The target is a CRM domain-containing protein from Treponema.

Target sequence: MIELTSKQRKILERHAQPLNPLAQIGKERFNEEQAAQISRLLDEHELVKVRYNIVRNMAEGENATDLKRELDKLIEQYTNSTHVRTIGNVAVFYRAAKEPENRKFEKELSKA

Starting nanobody, numbered sequentially along its chain: EVQLVESGGGLVQAGGSLRLSCVASGINSLMLLMAWYRQPPGNERDWVATIRIFTTKYADSVKGRFTVSRDNAKNTLYLQMNSLEPEDTATYYCWDGILDIWGQGTLVTVSS

A model of the two together, with the target as the first chain:
């Protein structure tokens, strides 16, 4: 995964705003098959929204925000991508396409 | 269908140790939020420990004596209990906080 500057992050956030989620963590399940699905979507789109369908019954001291932050990090690790933001139950991930000719955002991000 | 099955309970003298296991069957996903609870005889169920993806938390009464861990490859949650005291006597339950399901419990009796 790569580190994004604040300016680069805001650029990706703007591009992500009109997108629909292409993947979801259905019934709070996450496994290697789902990670591979997200990775393939990143190959095709570079910028992918993932919906966290999470039902909460909280153990003492738990809240949804903490779990979602850990899910953000887990997905980054499994997909070798960069978490851009999470608002509500929708997280945005970025990974530049392997082939330079397929990269949609690289020029704009390099100028930031 | 997902089921949780606890094991490892038994009779132990004060100062002793036990390791409880909770095996999740029917699941093909990572354990994202799990907890241990206990119910002393004639009392309500009390929180013991919680493990999320990257963090753990413990009730004050067990800090330094109990350690929660998990093995995602085996779909198994563990509770290592050291320096056991008679007040630790209880039925111990594991809980999956994503699915909101409980195991059947395993009895721990600590004698003086």
């Amino acid at each position: 995964m790569i580190e994004l500057t604040s300016k680069q992050r805001k650029i990706l956030e703007r591009h992500a705003q009109p997108l629909n989620p292409l993947a979801q963590i259905g019934k709070e399940r996450f496994n290697e098959e789902q990670a591979a699905q997200i990775s393939r979507l990143l190959d095709e789109h570079e910028l992918v929204k993932v919906r966290y369908n999470i039902v909460r019954n909280m153990a003492e001291g738990e809240n949804a925000t903490d779990l979602k932050r850990e899910l953000d990090k887990l997905i980054e690790q499994y997909t070798n991508s960069t978490h851009v933001r999470t608002i509500g139950n929708v997280a945005v991930f970025y990974r530049a396409a392997k082939e330079p000719e397929n990269r949609k955002f690289e020029k704009e991000l390099s100028k930031a | 269908e997902v089921q949780l099955v606890e094991s490892g309970g038994g009779l132990v003298q004060a100062g002793g140790s036990l390791r409880l296991s909770c095996v999740a069957s029917g699941i093909n996903s990572l354990m994202l939020l799990m907890a241990w609870y206990r119910q002393p005889p004639g009392n309500e169920r009390d929180w013991v420990a919680t493990i999320r993806i990257f963090t753990t938390k413990y009730a004050d009464s067990v800090k330094g004596r109990f350690t929660v861990s998990r093995d995602n490859a085996k779909n198994t949650l563990y509770l290592q209990m050291n320096s056991l005291e008679p007040e630790d006597t209880a039925t111990y339950y594991c809980w999956d906080g994503i699915l909101d399901i409980w195991g059947q419990g395993t009895l721990v009796t600590v004698s003086s």

All structures here are predicted, and every verdict on binding is computed from them rather than measured.

Q: Step 1 makes L30G/F54T in the starting nanobody. What follows from shrinking these two hydrophobic side chains?

A: Binder L30, in CDR1, lies against target F30, L74 and Y78 and shares a backbone hydrogen bond with F30. Binder F54, in CDR2, rests on target E70, K73 and L74, its backbone bonded to E70. Predicted binding is greatly reduced, so the starting design remains the parent sequence, on which the next step builds. No reliable pose emerges, probably because the smaller residues cover too little of the target's nonpolar surface.

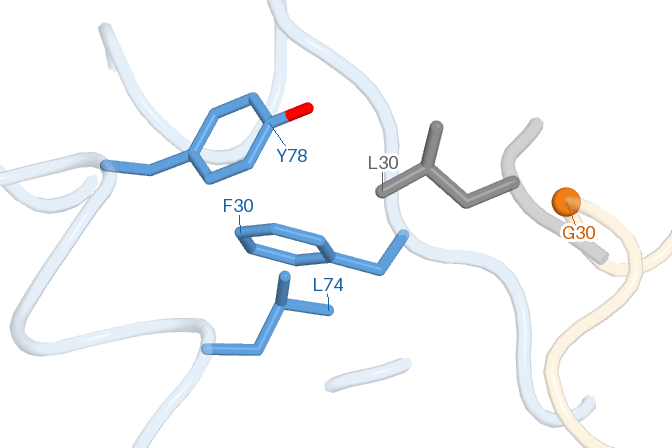
L30G laid onto the earlier pose, with the old side chain in gray, the new residue in orange and target F30, L74 and Y78 in blue. Here and below, any dashes link polar atoms that lie close in one sampled model; some don't hold up in repeat predictions, and the text doesn't count them.

Q: What does F54T/T55K do to CDR2 in step 2?

A: Binder F54 covers the target helix at E70, K73 and L74, while its neighbour T55 hydrogen bonds to E70. The modelled interface deteriorates sharply, and the pair is dropped. The nanobody cannot be placed with confidence. Lysine might seem a good partner for glutamate, but it apparently cannot make up for the ring and hydroxyl removed from these positions.

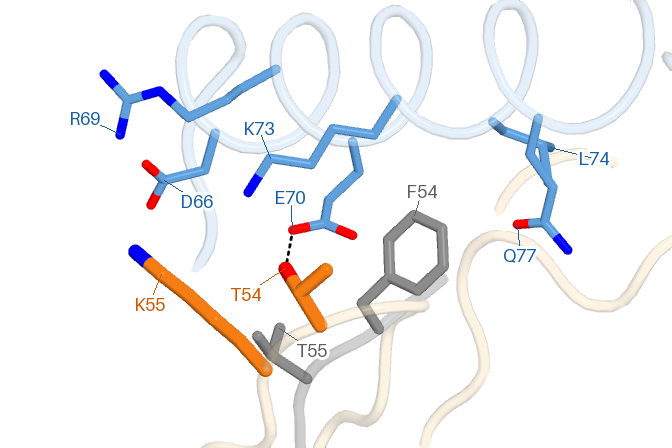
F54T/T55K beside target D66, E70, K73 and L74.

Q: Step 3 tries R52N/F54L. How do an amide and a leucine fare here?

A: Binder R52 forms salt bridges with target E62 and E70, close to where binder F54 meets the helix. The pair is predicted to be very harmful and is discarded. There is no trustworthy pose to inspect. Leucine may be a poor substitute for a flat ring, although the lost charge could also matter.

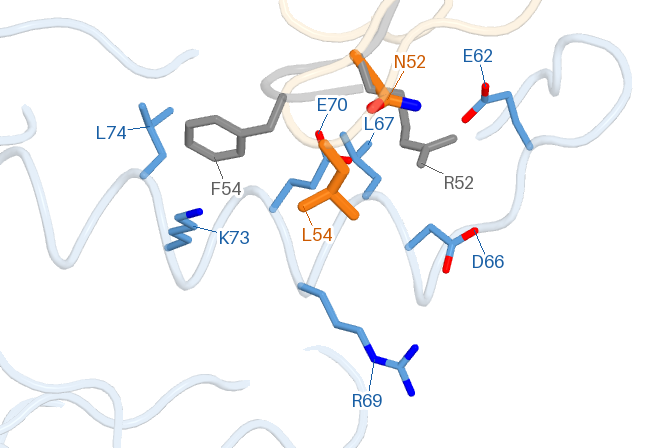
R52N/F54L laid onto the earlier pose, near target E62, E70, K73 and L74.

Q: What comes of S29A/L30N/T55S in step 4?

A: Binder S29 touches target R29, binder L30 sits among target F30, L74 and Y78, and binder T55 bonds to target E70. Predicted binding is reduced, and the parent sequence stays. S55 keeps its bond, but A29 only grazes target R29. N30 bonds to the backbone of target F30 without the leucine's packing, which suggests that this patch prefers a nonpolar side chain.

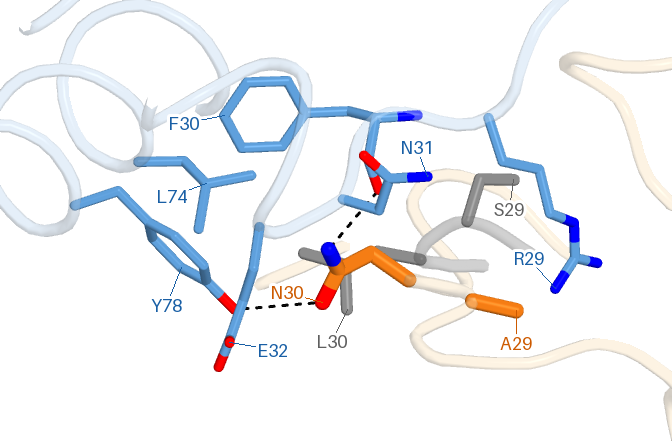
S29A and L30N with target R29, F30, L74 and Y78.

Q: Step 5 puts L30I/L33Y into CDR1. How does the interface respond?

A: Binder L30 occupies the patch at target F30, L74 and Y78, whereas binder L33 has no consistent partner. The modelled interface improves, and this becomes the parent sequence. I30 retains the backbone bond and the contact with target Y78. Y33 reaches target M58, E62 and L67 and bonds to the backbone of A59. That added reach plausibly explains the gain, though neither substitution is tested alone.

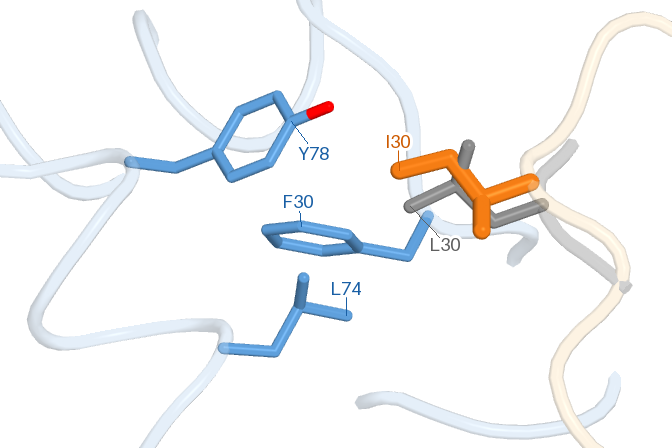
L30I against target F30, L74 and Y78.

Q: What happens in step 6, when S29G/R52L/D100K alters all three CDRs?

A: Binder S29 touches target R29 and bonds to the F30 backbone. Binder R52 pairs with target E62 and E70 and touches L67, while D100, in CDR3, meets target V55 and bonds to N57. Predicted binding is improved, and all three substitutions carry forward. L52 lies against target D66 and E70, G29 and K100 make only glancing contacts, and binder L32 and Y33 gain target I54 and N63, respectively. The loops may settle better this way, even without the arginine's salt bridges.

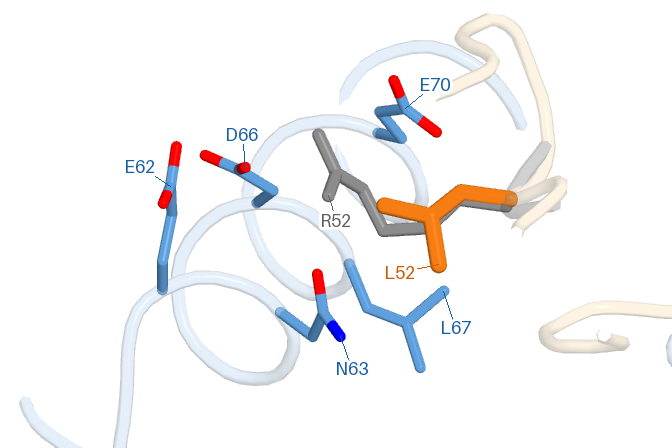
R52L among target E62, D66, L67 and E70.

Q: Step 7 introduces I53Y/K57N. What is the effect?

A: Binder I53 nestles among target L67, E70, L71 and L74, and binder K57 bonds to target N63 and forms a salt bridge with D66. The change is predicted to weaken binding greatly and is not kept. Y53 holds its backbone bond to target E70 but packs only against L74, and the new asparagine finds no lasting partner. Poorer hydrophobic fit and the missing charge pair could both contribute.

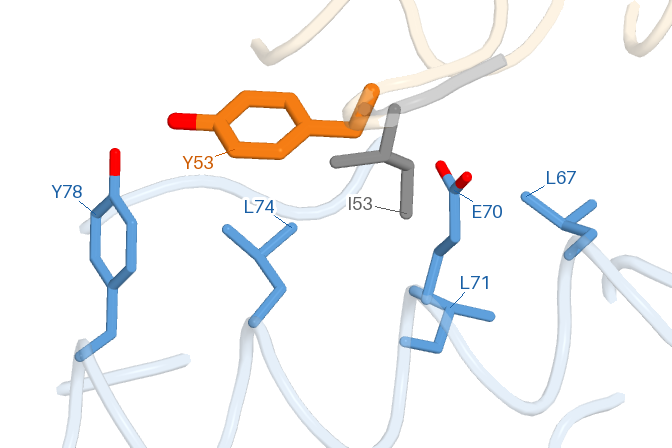
I53Y facing target L67, E70, L71 and L74.

Q: How does the nanobody take N28S/I30L/D96P in step 8?

A: The backbone of binder N28 bonds to target N31, binder I30 engages target F30, L74 and Y78, and binder D96 forms a salt bridge with target R29. Predicted binding is sharply reduced, leaving the parent sequence in place. The nanobody adopts a different pose, with S28 and P96 disengaged and L30 just brushing target Y78. Proline is a reasonable suspect, since it removes a charge and constrains the CDR3 backbone.

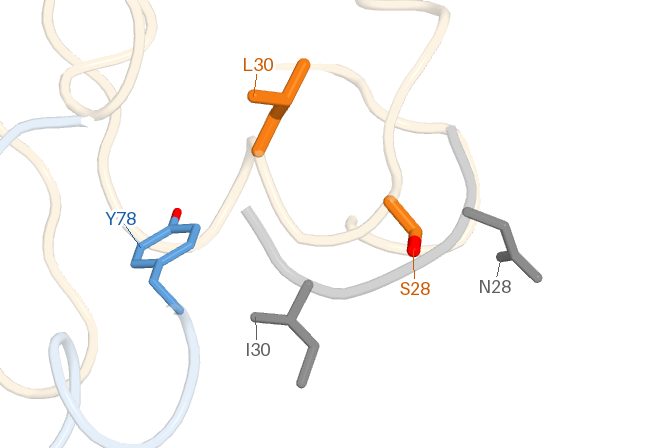
N28S and I30L near target Y78, with the old binder laid onto the new pose.

Q: Step 9 makes G29S/M31L/K100E. Where does that lead?

A: Binder M31 leans on target R29. Binder G29 skims target R29, F30 and N31, and binder K100 skims target N57, M58 and A59. The set is predicted to be harmful and is left behind. S29 now contacts target R29, but L31 and E100 have no stable contacts, and binder L32 loses target I54. Branched leucine may lack methionine's reach, though the charge reversal could share the blame.

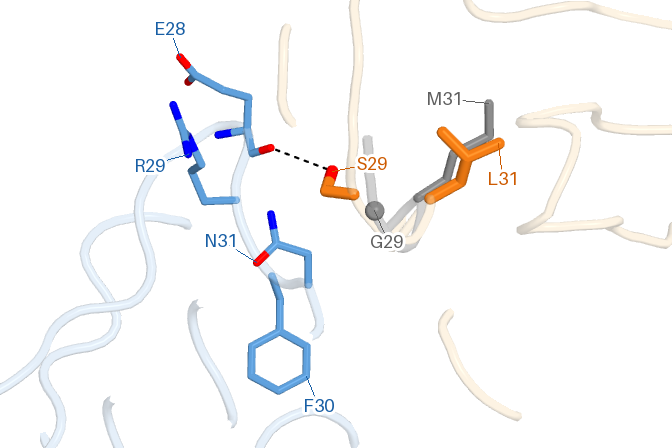
G29S and M31L beside target E28, R29, F30 and N31.

Q: What does M31Q/Y33I bring in step 10?

A: Binder M31 rests on target R29, while binder Y33 touches target M58 and N63 and hydrogen bonds to the latter. The modelled interface deteriorates, so neither substitution is retained. Q31 scarcely reaches target R29, and I33 keeps both neighbours without the hydrogen bond. Thinner packing by CDR1 is a likely cause.

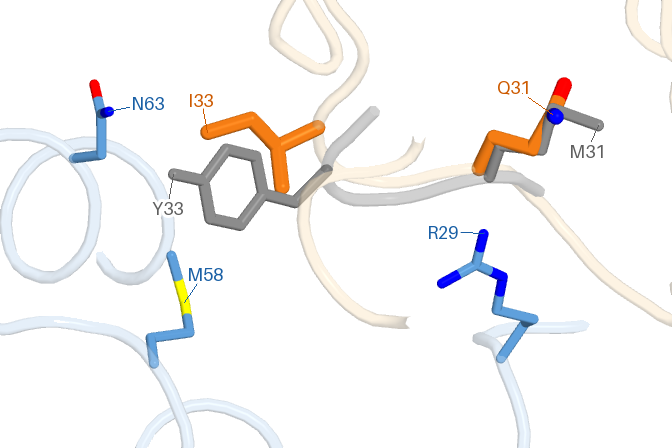
M31Q/Y33I with target R29, M58 and N63.

Q: Step 11 reshapes CDR1 with I30L/L32Y/Y33F. How does it compare?

A: Binder I30 packs against target L74 and Y78, binder L32 against target I54 and L71, and binder Y33 against target M58 and N63. Predicted binding is essentially unchanged, and the parent sequence stands. L30 reproduces the isoleucine's contacts. Y32 exchanges target L71 for R29 and L67 and adds hydrogen bonds to R29 and F30. F33 gains target L67 but gives up the bond to N63, and binder N28 loses its bond to target N31. Gains and losses appear to cancel.

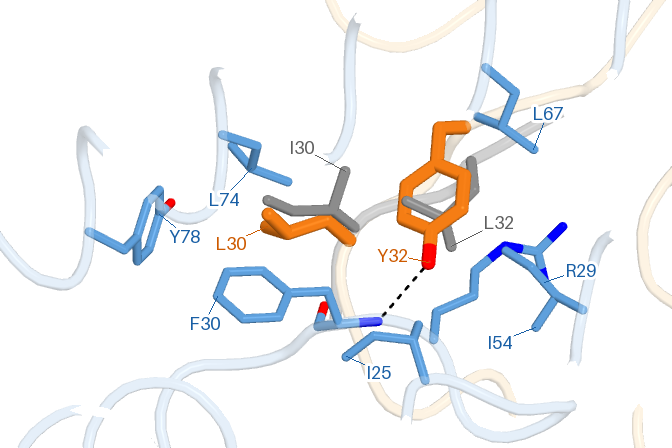
I30L and L32Y amid target R29, F30, I54, L67, L74 and Y78.

Q: What if step 12 restores two starting residues through I30L/L52R?

A: Binder I30 sits on target L74 and Y78, and binder L52 on target D66 and E70. The reversion is predicted to weaken binding substantially and is rejected. L30 keeps its patch, and R52 forms salt bridges with both target acids. However, binder L32 loses target L71, and hydrogen bonds vanish from the binder T55 backbone to target E70 and from binder K57 to target N63. Since I30L is part of a harmless set in step 11, arginine seems the likelier cause, perhaps by displacing its neighbours.

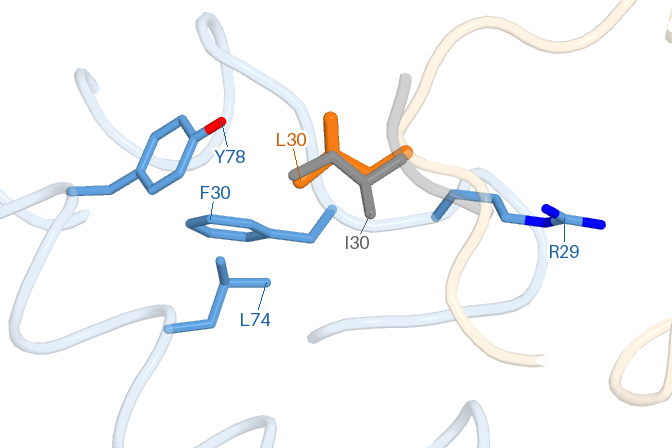
I30L next to target R29, F30, L74 and Y78.

Q: Step 13 redistributes aromatic rings with Y33T/I53W/K100Y. What results?

A: Binder Y33 meets target M58 and N63, binder I53 fits among target L67, L71 and L74, and binder K100 lightly touches the target around N57. The modelled interface deteriorates markedly, and the variant is set aside. In a shifted pose, T33 bonds to target E62 and Y100 to the backbone of target N57, but W53 packs only against target L74. As with tyrosine in step 7, a large ring may not fit where isoleucine does.

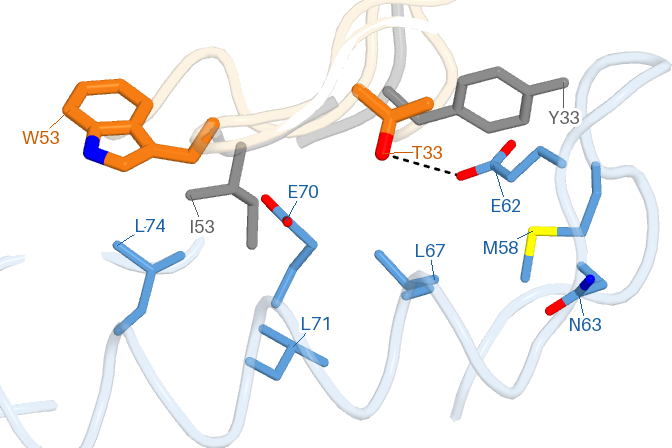
Y33T and I53W with target M58, E62, N63, E70 and L74.

Q: How do the larger side chains of L32F/D96E fare in step 14?

A: Binder L32 contacts target I54 and L71, and binder D96 pairs with target R29. Predicted binding is reduced, so the parent sequence is retained. Yet E96 preserves the salt bridge, and F32 adds target I25, R29, F30, L67 and L74. Although binder L99 loses target K27, the contacts do not readily explain the result.

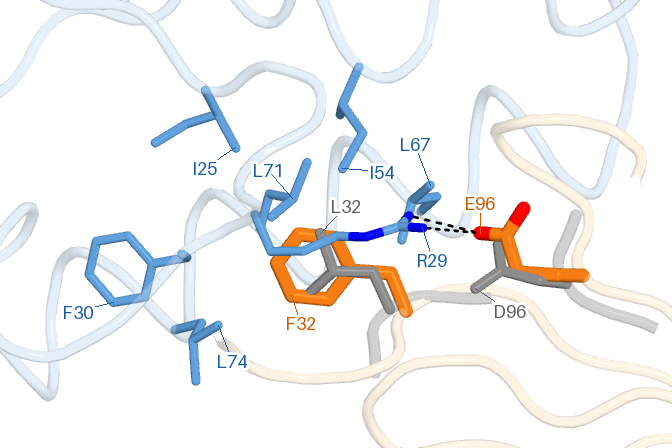
L32F/D96E among target I25, R29, F30, I54 and L71.

Q: Step 15 combines N28S/Y33I/L52M. What is predicted?

A: Binder N28 bonds through its backbone to target N31, binder Y33 lies on target M58 and N63, and binder L52 on target D66 and E70. The combination is predicted to be very harmful and goes no further. M52 keeps the leucine's partners, but S28 merely grazes target R29 and I33 holds only target N63. Binder L32 and I53 also lose target I54 and L67, respectively. Together with step 10, this suggests that isoleucine replaces the ring at position 33 poorly.

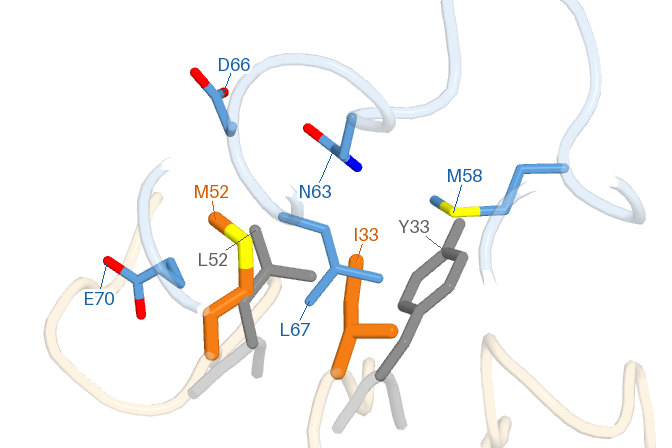
Y33I and L52M beside target M58, N63, D66 and E70.

Q: What do the smaller residues of N28S/I98G do in step 16?

A: Binder N28 has its backbone bond to target N31, and I98, in CDR3, presses on target K27 and I54. The pair is predicted to strengthen binding and gives the new parent sequence. S28 and G98 hardly touch the target, but binder I27 and L99 gain target E28, and binder L32 gains target R29. Meanwhile binder I30 loses target L74, and binder Y33 loses target N63. Less bulk may let neighbouring residues settle onto the target's E28 and R29 loop.

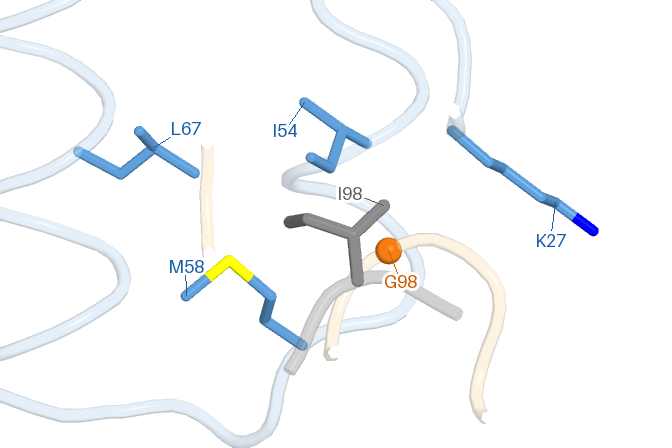
I98G near target K27, I54, M58 and L67.

Q: Step 17 applies L32D/L52Y/G98D. How does the model respond?

A: Binder L32 touches target R29, I54 and L71, binder L52 touches target D66 and E70, and binder G98 skims target K27 and I54. Predicted binding is greatly reduced, and the parent sequence stays. No dependable pose is found. Burying carboxylates near target I54 would probably be costly, and the tyrosine may add crowding.

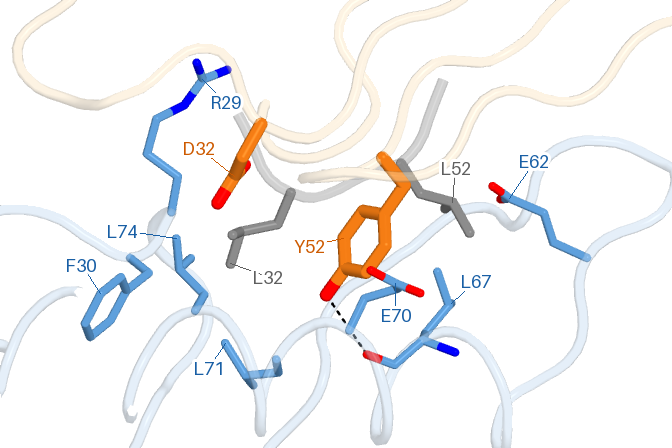
L32D and L52Y with target R29, F30, E62, E70 and L71.

Q: What happens when I30G/G98I swaps an isoleucine and a glycine in step 18?

A: Binder I30 packs against target F30 and Y78 and bonds to the F30 backbone, while binder G98 lies at the edge of target K27 and I54. The modelled interface deteriorates severely, and the swap is dropped. I98 regains target I54, but G30 disengages, and binder I27, M31 and L32 lose target E28, R29 and I54, respectively. A hydrophobic side chain at position 30 seems to anchor much of CDR1.

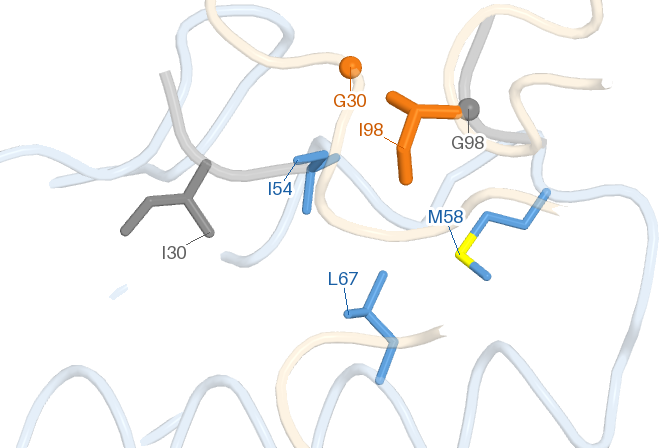
I30G/G98I with target I54, M58 and L67, the old binder laid onto the new pose.

Q: Step 19 shifts the charge with F54E/K57N/G98D. What is the outcome?

A: Binder F54 covers target E70, K73 and L74. Binder K57 forms salt bridges with target E62 and D66 and bonds to N63, and binder G98 makes little contact. The set is predicted to weaken binding greatly and is not adopted. The model finds no convincing placement, plausibly because a more negative CDR2, stripped of its ring, faces an acidic helix.

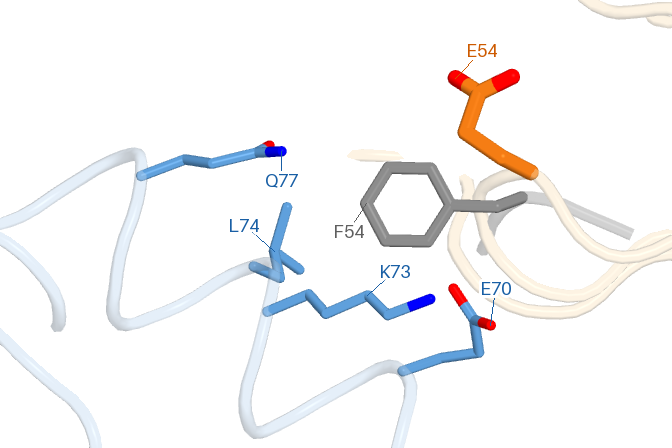
F54E against target E70, K73, L74 and Q77.

The best design is the parent sequence from step 16. It carries N28S/S29G/L30I/L33Y/R52L/I98G/D100K, its interface is modelled with confidence, and its predicted binding is greatly improved over the start.

Final sequence: EVQLVESGGGLVQAGGSLRLSCVASGISGIMLYMAWYRQPPGNERDWVATILIFTTKYADSVKGRFTVSRDNAKNTLYLQMNSLEPEDTATYYCWDGGLKIWGQGTLVTVSS

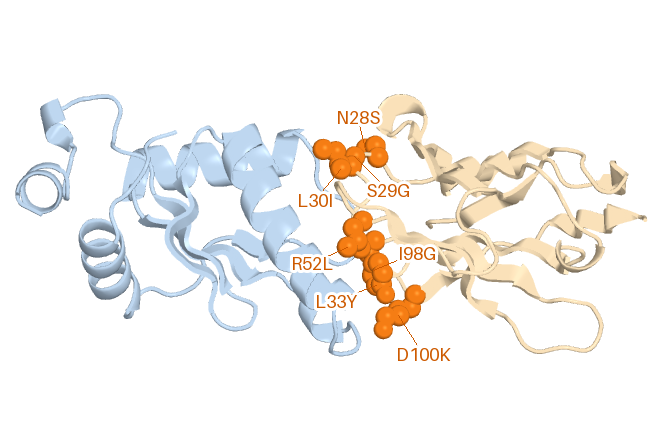
The final complex, with the target in pale blue, the binder in pale orange and side chains that differ from the start as orange spheres.

For this target, the predictions favor a hydrophobic centre on the binder: isoleucine or leucine at 30 against target F30 and Y78, leucine at 32 against target I54 and L71, isoleucine at 53 among target L67, L71 and L74, and phenylalanine at 54 over target K73 and L74. Around it they favor methionine at 31, an aromatic ring at 33 near target M58, leucine at 52 and small residues at 28, 29 and 98. Polar contacts complete the interface, with binder T55 bonding to target E70, binder K57 pairing with target E62 and D66, and binder D96 pairing with target R29.

Because the substitutions come in groups, each preference is an inference. The predictions argue against glycine or asparagine at binder position 30, aspartate at 32, isoleucine at 33, large rings at 53, proline at 96 and replacing F54 or K57. Extra contacts or salt bridges do not by themselves improve predicted binding, and a side chain seems to serve best when it also leaves its neighbours well seated.